# Variants of a minibinder against a Marinococcus esterase/lipase

The target was an esterase/lipase from Marinococcus.

Target sequence: MKTAAENQTIGCLCLHGFTGSPWEVEPIAAVLRACTDWIVETPVLPGHADGSFSIQNRVSYVTWIHAADRAAKKLAAACSTLYVIGFSMGGLLACYVAARYQVERLVLIGMPMEYINPGQFLKDTLLVVGGRARGSLHPWYGVAAEKLKTPGWALREFQQAAHVLRPFVGKVSCPVFIGQGEKDGLVPVRSAVRIYKTVKSPVKQFVLYKNGKHFLFHGPHRHEAVNDVRLFLTSTQINSENLMRTID

Starting binder sequence: METYFVAISKDDKIAYVLPLENHEEVSKTPDGTKILLILAENEEEAKEKAEKIRKMKTLEEVYEFLSS

In silico complex, binder last:
């Protein structure tokens, strides 16, 4: 007969966002790989090349859902405990995974709760590019340039993904961490507030990072955000008092 | 528990119920067809849930049903 210790294995699935890559979640994935013996997976969603979004053939949003499901199924089969980290659109996929599989802890970073308007997405991208024109390149300009290459059909696929995945937010009941940058130019703070109100988790944390931008794990609060998530995932006992914090 | 795609045609009828494994076939669905993602124990239950959703008048009703 196997002991509980012999059957205790932890898998952590880290899902990147629309037009992104594993780079978006790499800082937390790297820390977990360094500090734990967990199986940490950072799959590349269909149509997303490492380091850039590259679309030469059309990709349907249903393939993103299938890819997230397949990755979760593989980890669930290999591990006794499953954690999921989702960034932006990857957060919506993570909520789906949490509804489909036994997910013990869920992390949602910069997740949209509303449909992304293609016109607003383009407008927000142009504002970031305009910032580039005023001085030296910020690391975020490379990401903004890649978003300008996004075909209109891809934006429609993202909108459809968000539409079909939205109901699963209300099925989340496991401990959840919700992280949001105050100055996120793509996902407004009200999305994180709505997520906090919609999930059915008895244990939930909401952290607002003052001056934080969309790419939270690469921004000014990256060390604090990585540490907050690591502590949420590795702590033996999660604080049952629901925490809403602002990090300066 | 399994994942199903349900397509509802413009004339408000269920066009198909397909499991997640058929995602490539689902990807060929014409624009304008409404697609839902439903968790169910089997295809019959997925179809039953889809029939209830088809009769609902608001997106809010659908979200509440699927979240329950």
């Amino acid at each position: 007969m196997k002991t509980a210790a012999e059957n205790q294995t932890i898998g952590c699935l880290c899902l990147h966002g629309f037009t992104g890559s594993p780079w978006e979640v790499e800082p937390i994935a790297a820390v977990l790989r360094a500090c734990t013996d967990w199986i940490v997976e950072t799959p590349v969603l269909p149509g997303h090349a490492d380091g850039s979004f590259s679309i030469q053939n059309r990709v349907s949003y249903v393939t993103w859902i299938h890819a997230a499901d397949r990755a979760a199924k593989k980890l669930a089969a290999a591990c006794s405990t499953l954690y999921v980290i989702g960034f932006s659109m990857g957060g919506l996929l993570a909520c789906y995974v949490a509804a489909r599989y036994q997910v013990e802890r869920l992390v949602l970073i910069g997740m949209p709760m509303e449909y992304i308007n293609p016109g607003q997405f383009l407008k927000d991208t142009l504002l970031v590019v305009g910032g580039r024109a005023r001085g030296s390149l910020h690391p975020w300009y490379g990401v903004a340039a890649e978003k300008l290459k996004t075909p209109g059909w891809a934006l429609r696929e993202f909108q459809q993904a968000a539409h079909v995945l939205r109901p699963f937010v209300g099925k989340v009941s496991c401990p959840v961490f919700i992280g949001q940058g105050e100055k996120d130019g793509l996902v407004p703070v009200r999305s994180a507030v709505r997520i906090y109100k919609t999930v059915k988790s008895p244990v939930k944390q909401f952290v607002l990072y003052k001056n934080g931008k969309h790419f939270l794990f690469h921004g000014p609060h990256r060390h604090e955000a990585v540490n907050d998530v690591r502590l949420f995932l590795t702590s033996t006992q999660i604080n049952s008092e629901n925490l809403m914090r602002t990090i300066d | 528990m399994e994942t199903y795609f349900v397509a509802i045609s413009k004339d408000d009828k269920i066009a198909y119920v397909l499991p997640l494994e058929n995602h490539e076939e689902v990807s060929k669905t014409p624009d304008g067809t409404k697609i839902l993602l439903i968790l169910a124990e089997n295809e019959e239950e997925a179809k039953e849930k889809a029939e209830k959703i088809r009769k609902m008048k608001t997106l809010e009703e659908v979200y509440e049903f699927l979240s329950s």

All structures and binding outcomes here were computed, with no experimental measurements behind them.

## Round 1. M1W/H23M

The M1W/H23M variant's predicted affinity for the target decreased. In binder helix 1, H23 had packed against target V62 and H66 and hydrogen-bonded to H66. Methionine extended the packing to target T63 but lost that bond, a possible cost. Binder W1 kept the backbone hydrogen bond to target R100. The starting design remained the current lead.

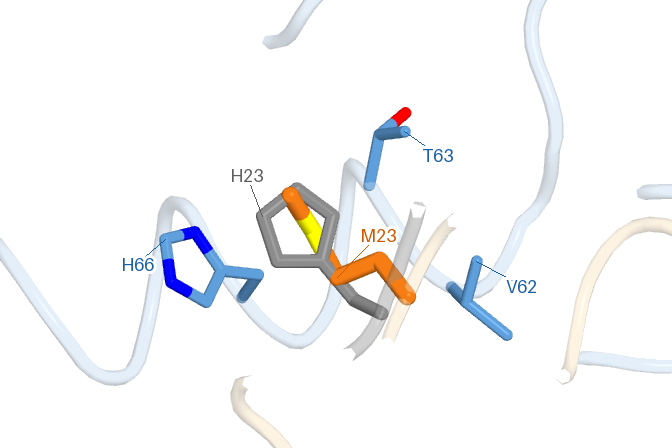
H23M beside target V62, T63 and H66, with the old side chain gray, the new one orange and target residues blue. The close-ups each come from a single predicted structure, whose polar contacts are dashed; the discussion ignores those that don't recur across predictions.

## Round 2. H23P/L39P

Given H23P/L39P, the binder was predicted to bind far worse and could not be placed reliably. L39, in binder strand 3, had rested against target A99, R100 and F168. Proline lacks both leucine's reach and the amide hydrogen used in strand pairing, so it may have disrupted this region, although neither change was tested alone.

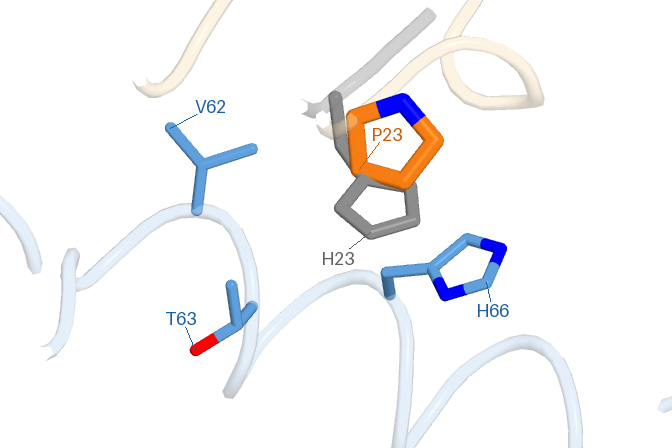
H23P with target V62, T63 and H66.

## Round 3. S27K/L66I

The S27K/L66I form performed far better than the current lead in the predictions and replaced it. Binder S27, in helix 1, had only grazed target S60 and V62, whereas the longer lysine packed against both. In binder helix 3, isoleucine preserved leucine's contact with target P167. Either the added reach or a closer hydrophobic fit could have contributed.

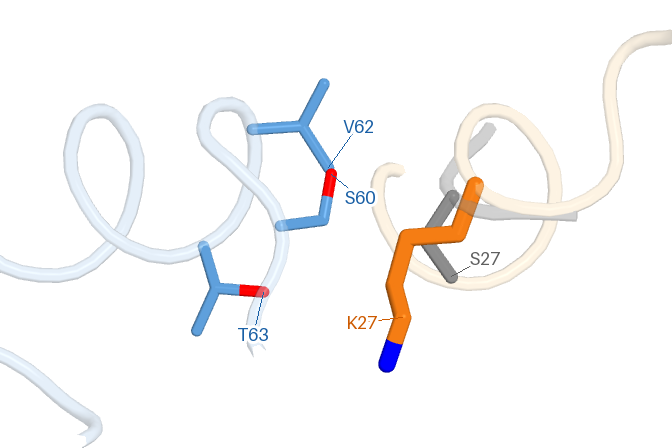
S27K with target S60, V62 and T63.

## Round 4. I14K/D31P

Modelled engagement of the target by the I14K/D31P variant intensified, and both changes were kept. Neither binder loop position contacted the target steadily, before or after. Elsewhere, binder H23 gained target T63, the backbone hydrogen bond of binder I35 moved from target Q160 to H163, and binder K27 and L39 lost target V62 and K171, respectively. These mixed shifts did not clearly explain the gain.

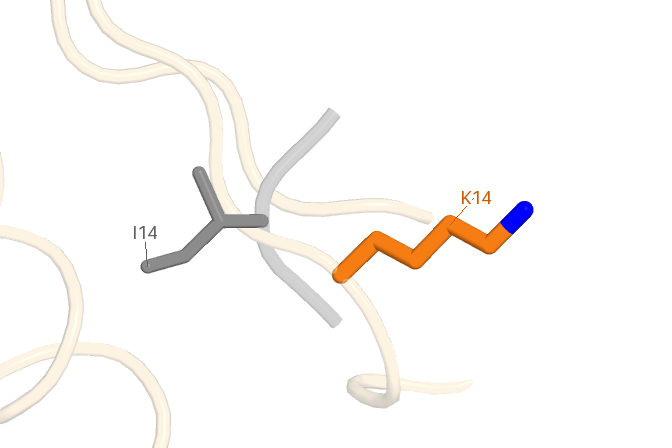
I14K, with no target residue close enough to draw.

## Round 5. I35Q/S67V

The I35Q/S67V variant's computed affinity fell sharply. In binder strand 3, position 35 exchanged its backbone hydrogen bond to target H163 for a hydrogen bond to target Y61. Binder position 67, previously marginal, gained packing with target P167 and a backbone bond to K171. However, binder K27, L37 and L39 lost target S60, Y96 and A99, respectively, suggesting that the new contacts came at the expense of established packing.

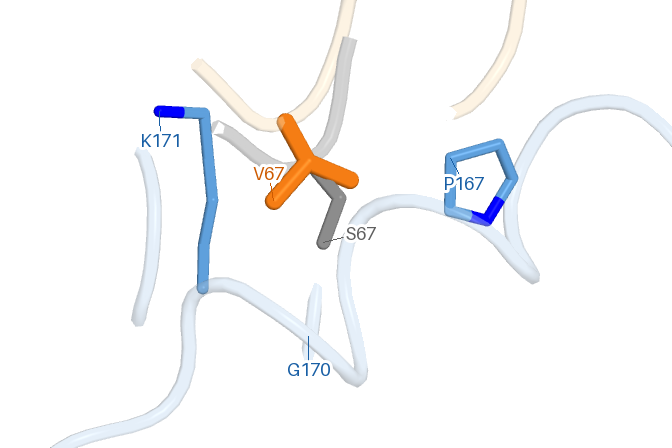
S67V with target P167, G170 and K171.

## Round 6. Y63W/I66W

With Y63W/I66W in helix 3, the binder was expected to bind much worse. Both tryptophans touched target P167, and binder W66 added a backbone hydrogen bond to target K171. Yet binder positions 35, 59 and 63 all lost contact with target H163. Two bulky rings may have been too much for this helix-to-helix contact.

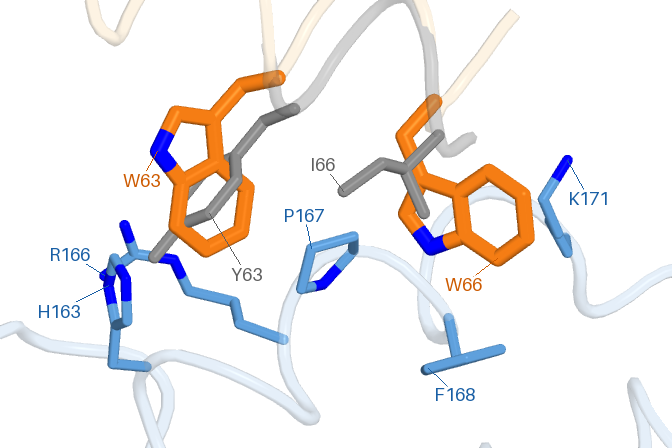
Y63W/I66W with target H163, R166, P167 and K171.

## Round 7. T3E/I66Q

The T3E/I66Q form was predicted to perform far worse than the current lead, and no dependable complex emerged. T3, in binder strand 1, had hydrogen-bonded to target Y96 and R100, while binder I66 had lain against target P167. A longer, charged residue may have fitted the first site poorly, and polar glutamine may have been a poor partner for the proline ring.

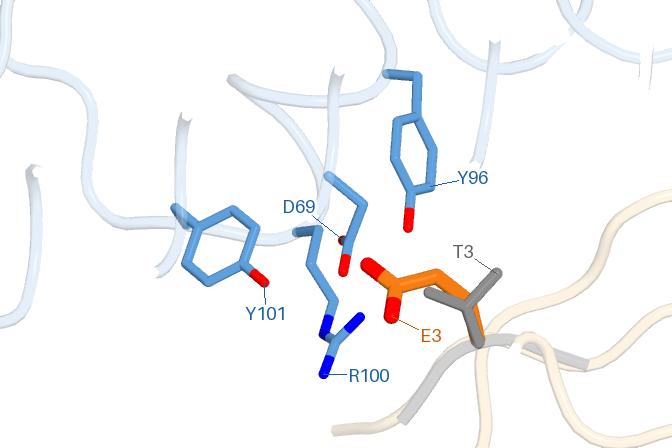
T3E laid onto the earlier design's pose, with target D69, Y96, R100 and Y101.

## Round 8. K27H/Y63L

Predicted engagement by the K27H/Y63L variant waned. Binder H27 kept the packing against target S60 and added a hydrogen bond to it. Binder L63 retained target P167 but gave up tyrosine's contacts with target H163 and R166, and the backbone bond of binder I35 returned to target Q160. The decline could not be assigned to either change alone.

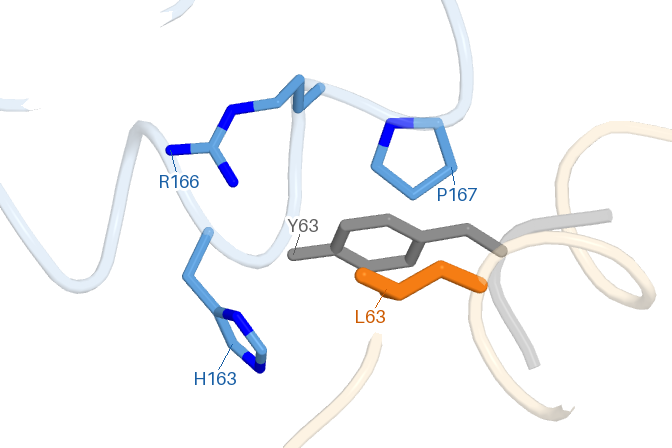
Y63L with target H163, R166 and P167.

## Round 9. T3S/H23P

The T3S/H23P variant's predicted affinity was maintained, and the current lead was retained. Binder S3 conserved the hydroxyl and the hydrogen bonds to target Y96 and R100. Binder P23 still packed against target V62 and H66, though no longer T63. This tolerance pointed to L39P as the likelier source of the loss in round 2.

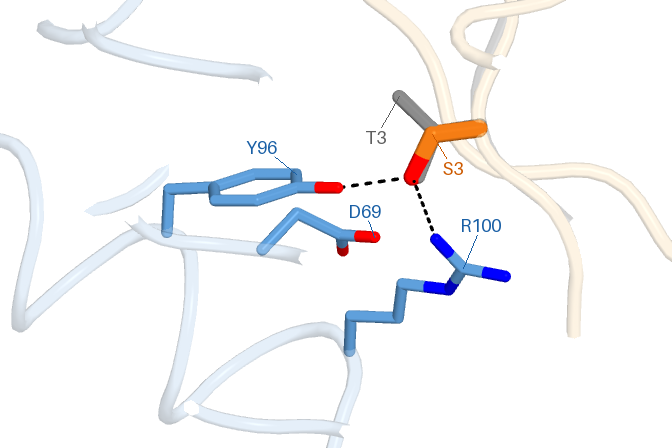
T3S with target D69, Y96 and R100.

## Round 10. L18I/L36Y

Given L18I/L36Y, the binder was predicted to bind better, and this variant became the current lead. In binder strand 3, L36 had only brushed target H163 and V164, whereas tyrosine packed against H163, plausibly because its flat ring suited the imidazole. Position 18, in binder strand 2, made no steady target contact in either form, though an internal contribution remained possible.

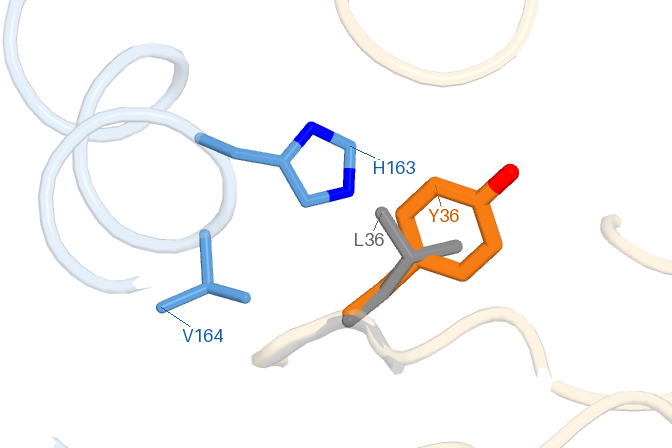
L36Y with target H163 and V164.

## Round 11. T3L/Y63H

In the modelling, the T3L/Y63H form performed far worse than the current lead, and its placement was uncertain. Leucine removed the hydroxyl of binder T3, which had hydrogen-bonded to target Y96. Histidine shortened the binder side chain that had spanned target H163, R166 and P167. Together with rounds 7 and 9, this suggested a preference for a small hydroxyl residue at binder position 3.

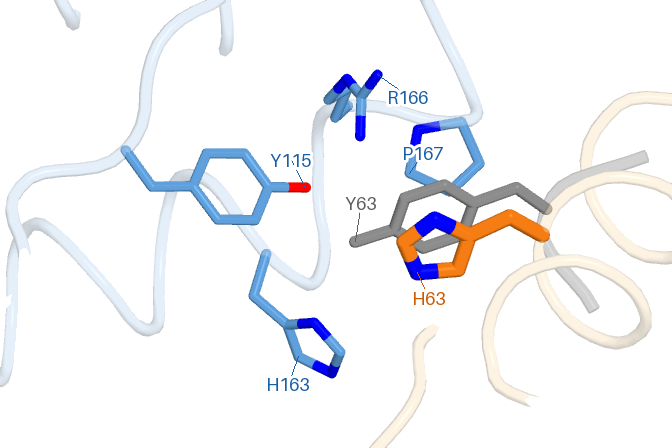
Y63H with target Y115, H163, R166 and P167.

## Round 12. I38M/S67L

Computed engagement by the I38M/S67L variant persisted essentially unchanged, and neither change was kept. Position 38, in binder strand 3, only skimmed target F168 with either residue. Binder L67 traded serine's hydrogen bond to the target P167 backbone for packing against target G170 and K171. It also gained a backbone bond to target K171 as binder S68 lost one, so the effects may have cancelled.

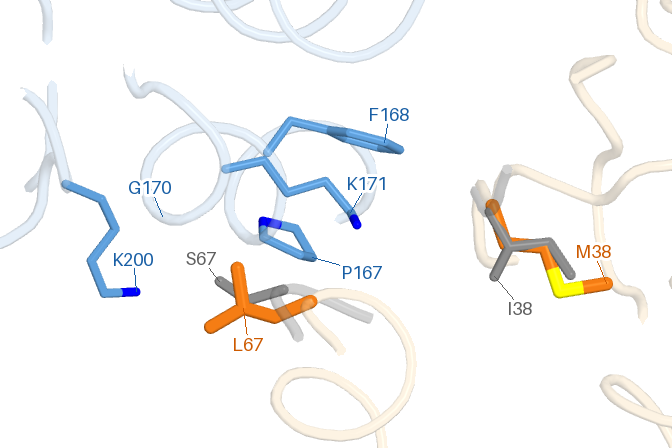
I38M/S67L with target P167, F168, G170 and K171.

## Round 13. L20W/L37Y

The L20W/L37Y variant's predicted affinity dropped steeply, leaving no trustworthy bound structure. Binder loop residue L20 had contacted target H66 and D69, while L37, in binder strand 3, had nestled among target I65, Y96, V164 and F168. Larger aromatic side chains probably overfilled one or both sites.

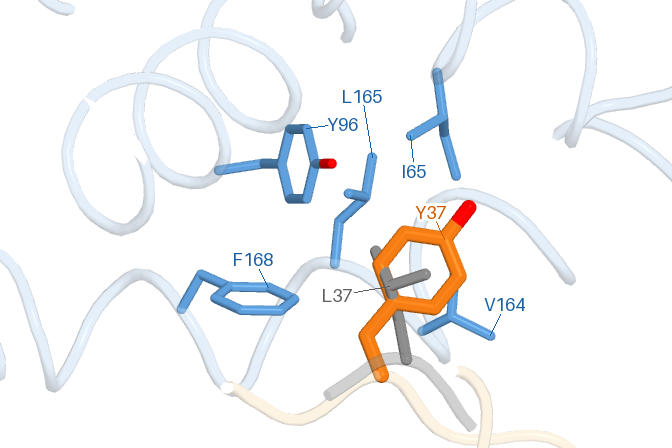
L37Y with target I65, Y96, V164 and F168.

## Round 14. I38E/Y63S

With I38E/Y63S, the binder was expected to bind about as well as before, and the current lead stood. Binder E38 stayed at the fringe of target F168. Binder S63 lost tyrosine's hydrogen bonds and packing, scarcely reaching target P167. Those contacts therefore appeared dispensable, unless I38E compensated, and earlier losses involving binder position 63 may have reflected the accompanying changes or a poorly fitting replacement.

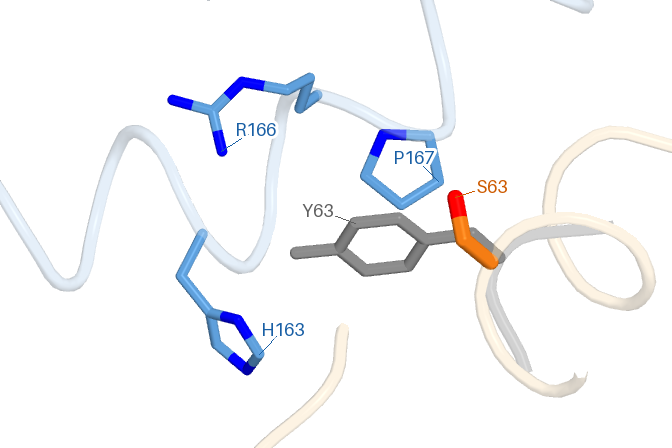
Y63S with target H163, R166 and P167.

## Round 15. L37E/Y63W

The L37E/Y63W form was predicted to fare far worse than the current lead, with no well-defined binding position. Glutamate would have put a charge where binder L37 had met target I65, Y96, V164 and F168, probably a costly burial. Y63W had also accompanied a large loss in round 6, so it could have shared responsibility.

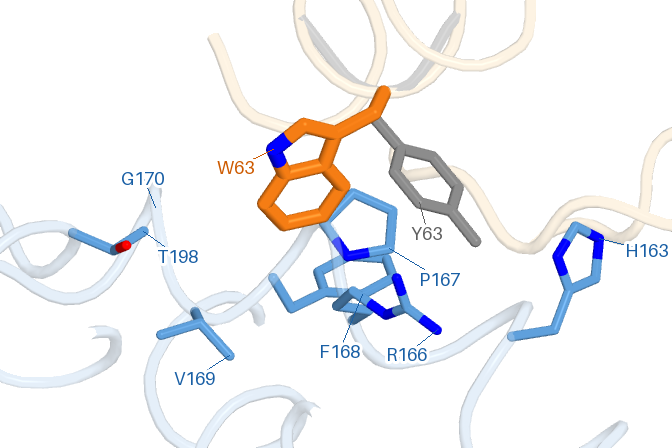
Y63W laid onto the earlier design's pose, with target H163, R166, P167 and F168.

## Final design and target preferences

The best design came from round 10 and carried I14K/L18I/S27K/D31P/L36Y/L66I. It was predicted to bind far better than the start, with a confidently modelled interface.

Final sequence: METYFVAISKDDKKAYVIPLENHEEVKKTPPGTKIYLILAENEEEAKEKAEKIRKMKTLEEVYEFISS

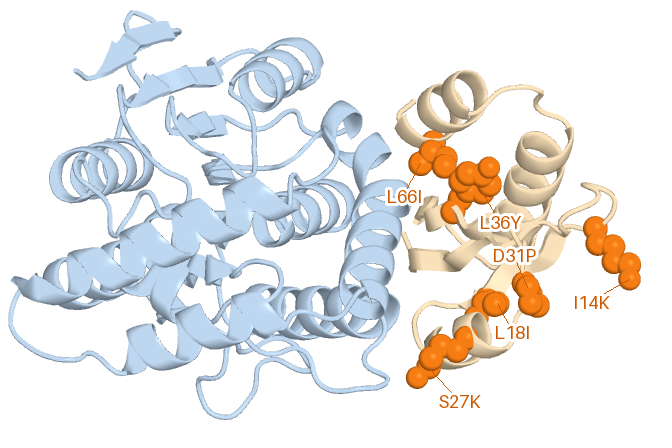
The final complex, with the target pale blue, the binder pale orange and side chains that differ from the start as orange spheres.

Because changes came in pairs, preferences at single positions remained inferences. The predictions favored leucines at binder positions 37 and 39, against the hydrophobic target surface around Y96 and F168, and threonine or serine at binder position 3, beside target Y96. Around these, they favored binder L20 against target H66 and D69, binder K27 against target S60, binder Y36 against target H163 and binder I66 against target P167. Binder K14, I18 and P31 accompanied gains without steady target contact.

Binder positions 23, 38, 63 and 67 tolerated some substitutions. The predictions argued against proline at binder position 39, charge at 37, larger residues lacking a hydroxyl at 3, glutamine at 35 or 66, and added aromatic bulk at 20, 37, 63 or 66.